Biochemist: The target is DNA polymerase III subunits gamma and tau from Alphaproteobacteria, possibly a single domain: MQFISKEDIEAPVAQVFAILSEFETFERSAMRRGVEVQRVDASAPIGAGMAWDTRFRLRGKPREMHVVLKQYDAPSLMRFASHSKGINGDVVIELLALSPRRTRMSFSVELKANTLSARLFLQSLKLARKNMTRRFKLRMAEFAKEIESRCAR

The starting minibinder is: RDRYEEIEEEAVEEQKEEFKEEVKKLSPEEREEFIEALDNVLYFMLLIYLMVDPDEEDEEESEEDIEEILEEIESEVEEVVEEVIEDVEEE

Structure prediction before any mutation:
């Protein structure tokens, strides 16, 4: 199951990529919001191979997710893989310089089942696909505006 | 093309009833795995939305945003699978 958004951002591609690369800021923000986040190898340089172990109490139950930065090609591409019980995720963020001051951000999210029960769940989740896609695109449009605002400061 | 969209919506409702029947056939262990998959999809989407809506430091609005994000995702999912969630939570 996949969600894709394409947003145009009035900012240079390198600045957009730099904002997306603020991993320490994301780590702090997630921790303030109650997510346990730990870098698997804190000595690893920024780039492919970075990984996070995360935990969050969701609906009263502890859930764990392992995230790996699989590809990190500045200023145009980053790819993440996530691993949890029953569900694997894939996130691809691709930036295309439309001009020196305009960037297209393609944000792709994919969910894959790795158990029979998870497959049944993902099949049922397709029934909500239209609404989930609409909300996903709304969130990405808001993110694009925030990136623009930061770059204009 | 509008006619196809109407036929698709009717097919979605029929499929929803079929999935409810399939979910009822799951063993207790399979129902727990189903709920775990639901929670891990919610968690995955939460992490995505936290990345794209980073908390401004010391803003209480950010805590409300997390709850709003979870409610958005959960409401759409729960409509489809509410029966299974309730059975597992009561056990």
């Amino acid at each position: 199951m996949q969600f894709i958004s394409k947003e145009d951002i009035e900012a240079p591609v390198a600045q957009v990529f730099a904002i997306l690369s603020e991993f320490e800021t994301f780590e702090r923000s997630a921790m303030r919001r109650g997510v346990e986040v730990q870098r698997v190898d804190a000595s690893a340089p920024i780039g492919a191979g970075m990984a996070w172990d995360t935990r969050f109490r969701l609906r009263g139950k502890p859930r764990e997710m392992h995230v790996v930065l699989k590809q990190y090609d500045a200023p145009s591409l980053m790819r993440f893989a996530s691993h949890s019980k029953g569900i694997n995720g894939d996130v691809v963020i691709e930036l295309l310089a439309l001009s020196p001051r305009r960037t297209r951000m393609s944000f792709s999210v994919e969910l894959k089942a790795n158990t029979l029960s998870a497959r049944l769940f993902l099949q049922s989740l397709k029934l909500a696909r239209k609404n989930m896609t609409r909300r996903f695109k709304l969130r990405m449009a808001e993110f694009a505006k925030e990136i623009e605002s930061r770059c204009a400061r | 093309r509008d006619r196809y969209e109407e036929i698709e919506e009717e097919a979605v409702e029929e499929q929803k009833e079929e999935f409810k029947e399939e979910v009822k056939k799951l063993s207790p262990e399979e129902r727990e795995e189903f709920i775990e998959a639901l929670d891990n999809v919610l968690y995955f989407m939460l992490l995505i939305y936290l990345m794209v809506d980073p908390d401004e430091e010391d803003e209480e609005e950010s805590e409300e945003d997390i709850e709003e994000i979870l409610e958005e995702i959960e409401s759409e999912v729960e409509e489809v699978v509410e029966e299974v969630i309730e059975d597992v939570e009561e056990e």

Structural biologist: Every structure and outcome here is a computer prediction, not a measurement.

Biochemist: The first round edits the binder with L26->V, Y43->E and L70->W. L26 touches target L120, Y43 lies along target T54 to F56 and R63 to M65, and L70 meets target L58. What happens?

Structural biologist: It underperforms badly in silico, with no reliable pose. A new charge or a bulky tryptophan near target F56 and L58 might fit poorly, but the edits can't be separated.

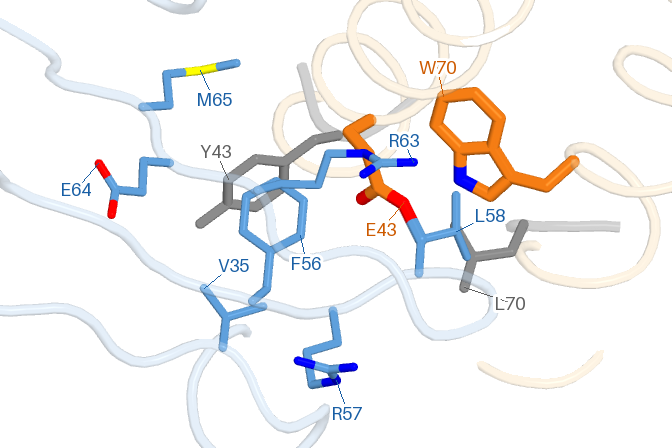
Y43->E and L70->W near target F56, L58 and R63, with old side chains gray, new ones orange and target residues blue. Here and below, any dashes link polar atoms that lie close in one sampled model; the text counts only contacts that most of the models share.

Biochemist: Back on the starting design, what about F19->M, D39->E and N40->L? F19 rests on target L120 and L127, D39 pairs with target R59 and R63, and N40 hydrogen-bonds to the target's K85 backbone.

Structural biologist: The score hardly moves, so the start stays. M19 loses target L127, E39 keeps only the R63 salt bridge, and L40 trades its hydrogen bond for wider packing, which may compensate.

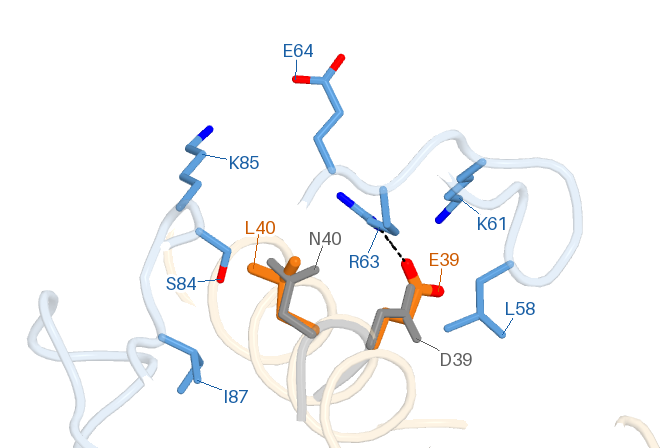
N40->L and D39->E near target R63, K85 and I87.

Biochemist: And F44->L, M51->V and D55->T? F44 fills a target pocket including M65, S82, V91 and L111, M51 touches target F26 and F107, and D55 pairs with target R32.

Structural biologist: It ties and isn't kept. L44 retains only target M65, V51 only F26, and T55 has no steady partner. The pocket apparently doesn't require an aromatic ring.

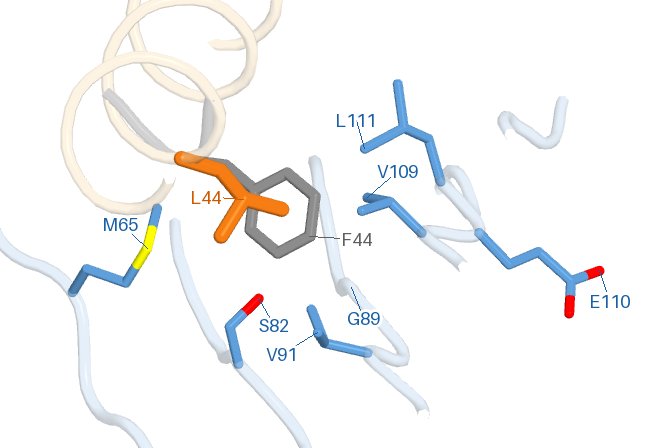
F44->L near target M65, V91 and L111.

Biochemist: Next come A37->I, I48->L and E74->D. A37 faces target I87, A118 and F121, I48 touches target V91, F107 and V109, and E74 pairs with target R59. The result?

Structural biologist: Inferior by the score. I37 adds contacts and L48 swaps target V91 for F136, while D74 loses its salt bridge. Aspartate may be too short, or branched I37 may crowd its neighbors.

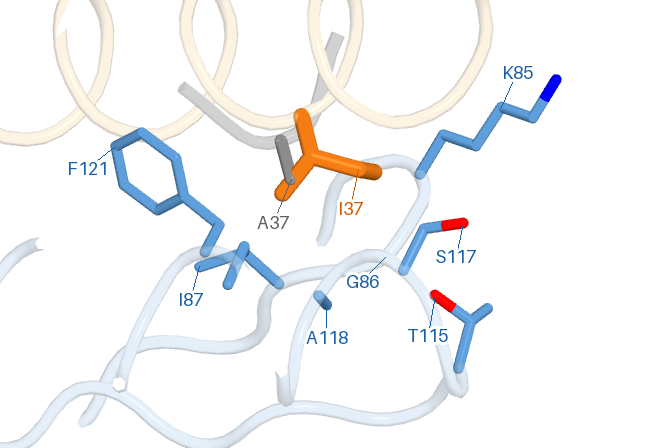
A37->I near target I87, A118 and F121.

Biochemist: How do L38->V, V52->N and L70->I fare? L38 contacts target F121, V52 sits against target F107, M140 and F143, and L70 against target L58.

Structural biologist: They match the start without replacing it. All those contacts survive, even with polar N52, and I70 adds target F56. Similar shapes probably suffice.

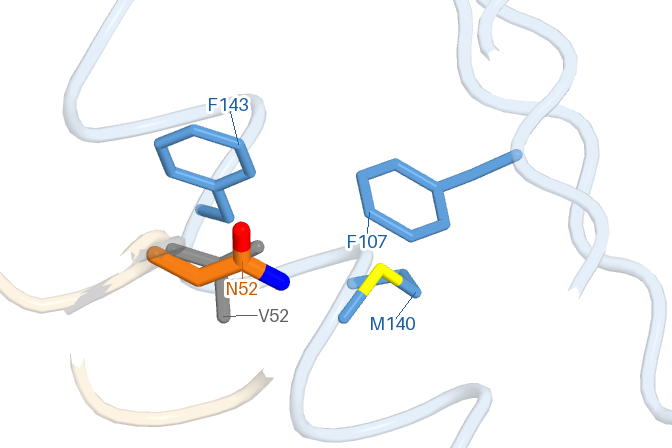
V52->N near target F107, M140 and F143.

Biochemist: What of F34->L, N40->A and F44->E? F34 lies on target L120 and F121, N40 bonds to the target's K85 backbone, and F44 occupies its pocket.

Structural biologist: Another draw, so nothing carries forward. L34 loses target L120 and A40 its hydrogen bond, but E44 bonds to target S82. That serine may let a largely greasy pocket accept a polar group.

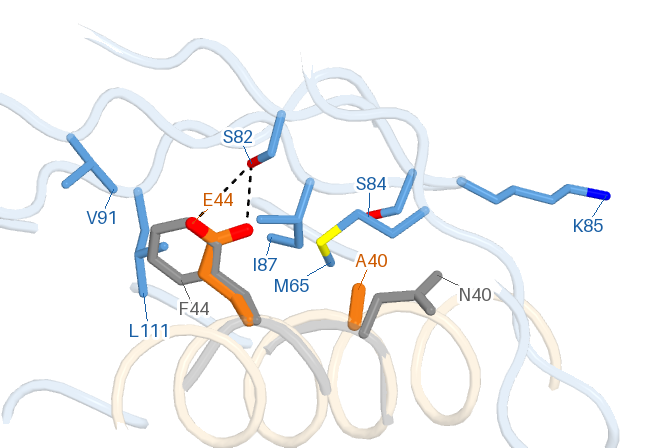
F44->E and N40->A near target M65, S82 and I87.

Biochemist: Now F34->Y, F44->Q and L50->I. The phenylalanines have those same partners, and L50 touches only target R33. What is predicted?

Structural biologist: This outperforms the start in silico and becomes the best design so far. Y34 keeps its packing and hydrogen-bonds to target S124. Q44 bonds to target S82, plausibly helped by having no charge to bury. I50 spreads across target F26, S29, A30 and R33. Any of the three could contribute.

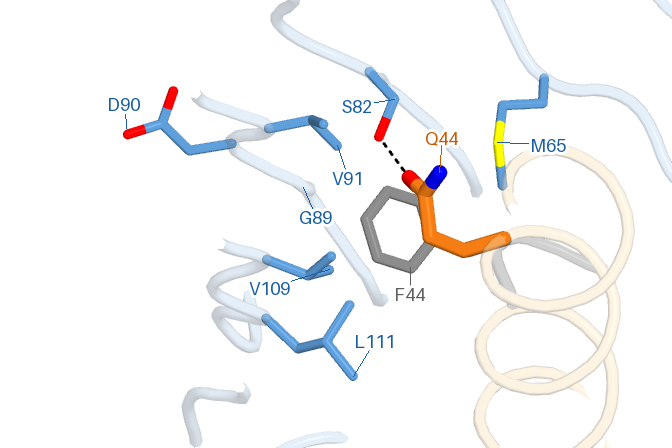
F44->Q near target M65, S82 and L111.

Biochemist: On that design, what about D39->E, Y43->S, E59->W and V77->Q? D39 pairs with target R59 and R63, Y43 covers target F56 and M65, E59 grazes target R32 and R33, and V77 meets target S124 and L127.

Structural biologist: It is far inferior by the score, and no dependable pose emerges. Tryptophan's bulk or glutamine's polarity could be responsible, but there are no contacts to judge by.

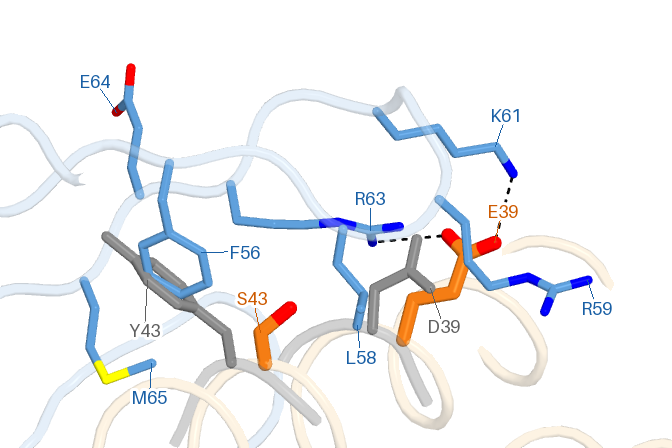
Y43->S and D39->E near target F56, R59 and R63.

Biochemist: And D39->E with N40->I and E59->F? D39 and E59 start as before, and N40 bonds to the target's K85 backbone.

Structural biologist: That underperforms the best design so far in silico. E39 loses target R59, I40 cannot make the side-chain hydrogen bond, and F59 finds no stable contact. Similar losses at 39 and 40 were tolerated earlier, so suspicion falls on isoleucine's branching or on removing an acid near target arginines.

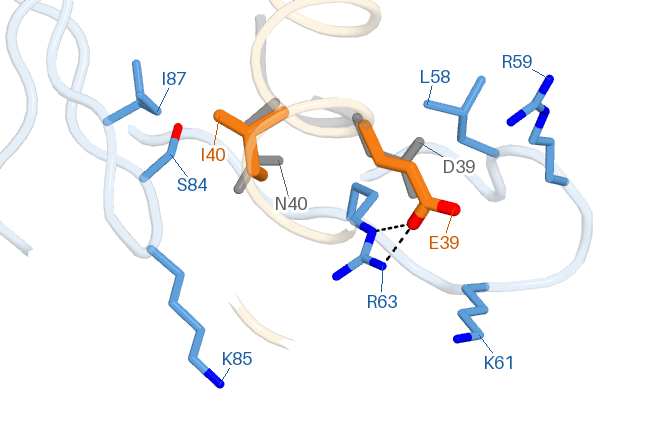
N40->I and D39->E near target R59, R63 and K85.

Biochemist: Then V23->L, D39->V and M51->D. V23 touches target L120, D39 has its two arginine partners, and M51 lies against target F26 and F80. How does that go?

Structural biologist: It underperforms heavily in silico, without a trustworthy pose. Valine cannot form salt bridges, and aspartate among phenylalanines probably buries a charge, unlike the tolerated V51.

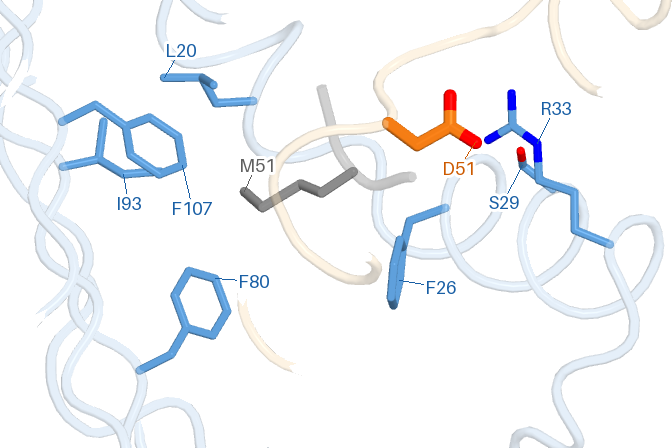
M51->D near target F26, F80 and F107, with the variant laid onto the earlier design's pose.

Biochemist: What about D39->E, E68->Y and E76->G? D39 is as before, E68 pairs with target R135, and E76 touches target L127 and A128 and bonds to N131.

Structural biologist: Level by the score, and not kept. E39 pairs with target K61 and R63, while Y68 and G76 scarcely reach the target. Those two glutamates seem dispensable here.

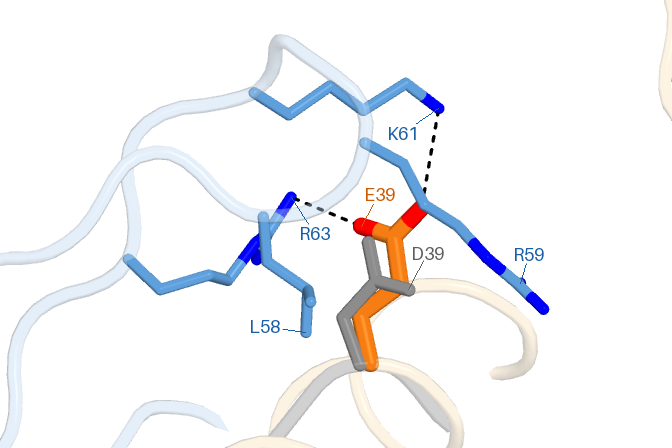
D39->E near target R59, K61 and R63.

Biochemist: Consider Y34->F, L38->Q, I50->L and E76->F. Y34 bonds to target S124, L38 touches target F121, I50 spans target F26 to R33, and E76 bonds to target N131. Where does that land?

Structural biologist: Below the best design so far, inferior by the score. F34 loses the hydrogen bond and L50 loses target F26 and S29. Q38 still meets target F121, and F76 rests on target N131 and R135. Undoing two kept edits may explain it, though polar Q38 could also cost something.

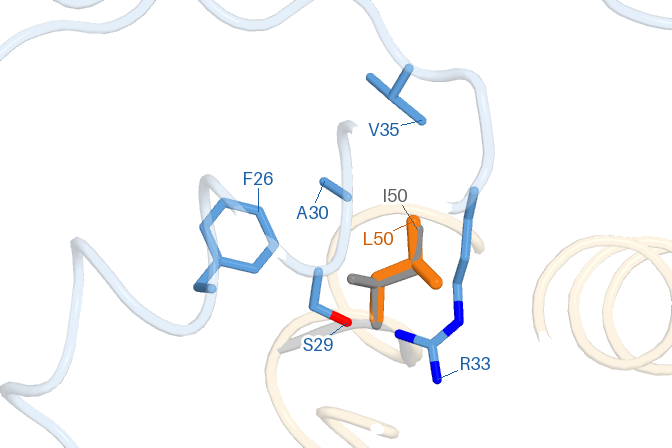
I50->L near target F26, S29, A30 and R33.

Biochemist: How about D39->L, Y43->G and E76->F? D39 holds its salt bridges, Y43 its broad patch around target F56, and E76 its bond to target N131.

Structural biologist: By the score it is much inferior. L39 packs on target L58 and R63 without salt bridges, G43 makes almost no contact, and F76 lies on target L127 and A128. As with V39, losing the charge is a plausible cause, though not an isolated one.

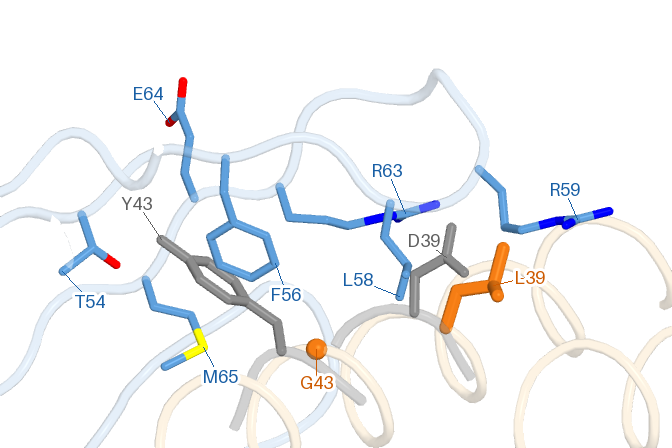
Y43->G and D39->L near target F56, R59 and R63.

Biochemist: And V12->R, A37->M, Y43->G and D65->E? V12 touches target L127, A37 faces target I87, A118 and F121, Y43 covers the same patch, and D65 pairs with target R139.

Structural biologist: Superior by the score, so it becomes the best design so far. R12 and E65 keep those partners, although E65 nears the like-charged target E142. M37 adds target K85 and G86, perhaps because a flexible chain fits there. G43 only brushes the target, so the tyrosine is not essential, which points toward L39 or F76 in the previous round.

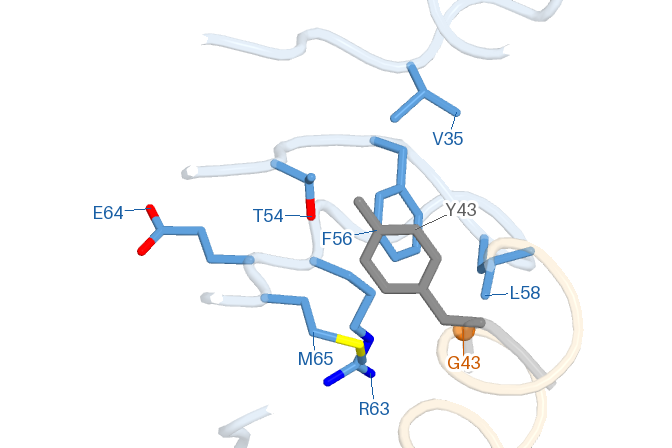
Y43->G near target F56, R63 and M65.

Biochemist: From there, what do E33->Q, N40->S and M45->R give? E33 bonds to target T115, N40 to target S84 and the K85 and I87 backbone, and M45 touches target M132.

Structural biologist: The variant underperforms sharply in silico. Q33 loses target T115, S40 keeps the S84 bond but neither backbone bond, and R45 makes only glancing contact. Since other replacements at 40 were tolerated, a positive charge near target M132 and R135 is a reasonable suspect.

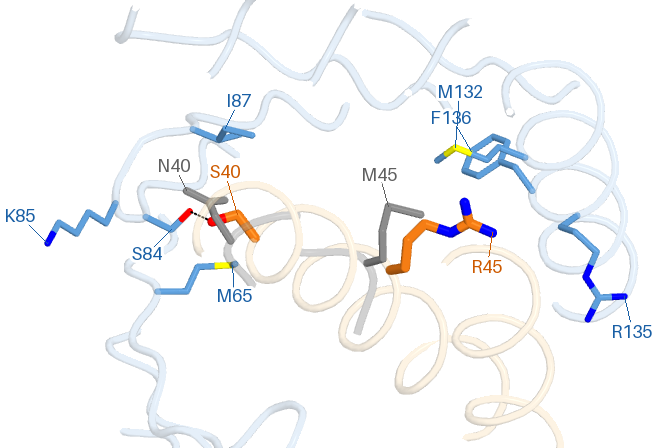
N40->S and M45->R near target S84, M132 and R135.

Biochemist: What about E8->Q, M37->L and E59->W? E8 pairs with target K130, M37 nestles by target I87 and F121, and E59 now pairs with target R32.

Structural biologist: Greatly inferior by the score, with no credible pose. Two salt-bridging acids disappear, and leucine may fit less easily than methionine. Their separate effects are unknown.

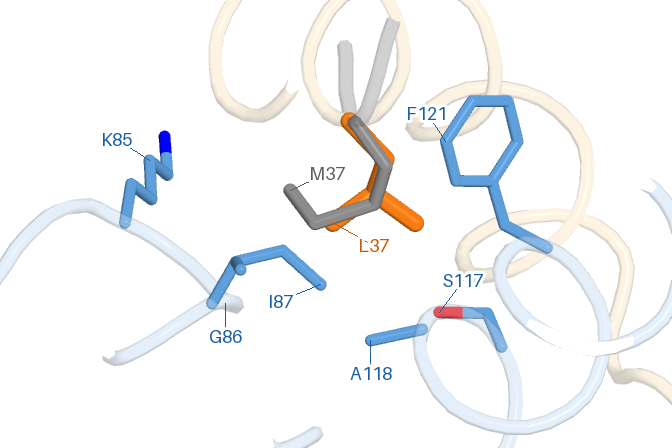
M37->L near target I87, A118 and F121.

Biochemist: Which design is best overall?

Structural biologist: The one combining F34->Y, F44->Q and L50->I with V12->R, A37->M, Y43->G and D65->E. It outperforms the start in silico, with a confidently predicted interface: RDRYEEIEEEAREEQKEEFKEEVKKLSPEEREEYIEMLDNVLGQMLLIYIMVDPDEEDEEESEEEIEEILEEIESEVEEVVEEVIEDVEEE

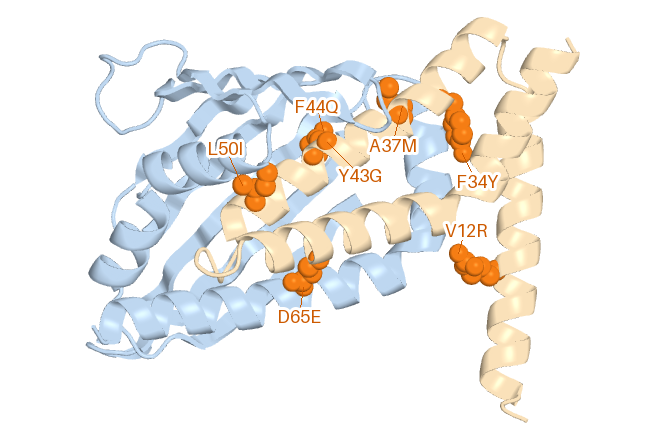
The whole final complex, target pale blue and binder pale orange, with side chains that differ from the start as orange spheres.

Biochemist: So what does this target want?

Structural biologist: The predictions favor a binder whose second helix carries the interface, though edits always came in groups, so individual preferences are inferred. That helix offers hydrophobic side chains: M37, L38 and V41 around target F121, M45 at target M132, and I48, I50, M51 and V52 around target F26 and F107. Among them sit hydrogen-bonding groups: Y34 to target S124, Q44 to target S82, and the more replaceable N40 to the target's S84 to I87 loop. Position 43 needs no large side chain.

Around this core, the predictions favor binder acids facing target arginines, especially at 39 for R63, and probably at 59 for R32 and 74 for R59. They argue against hydrophobic residues at 39, aromatics at 59, branched side chains at 37, arginine at 45 and aspartate at 51.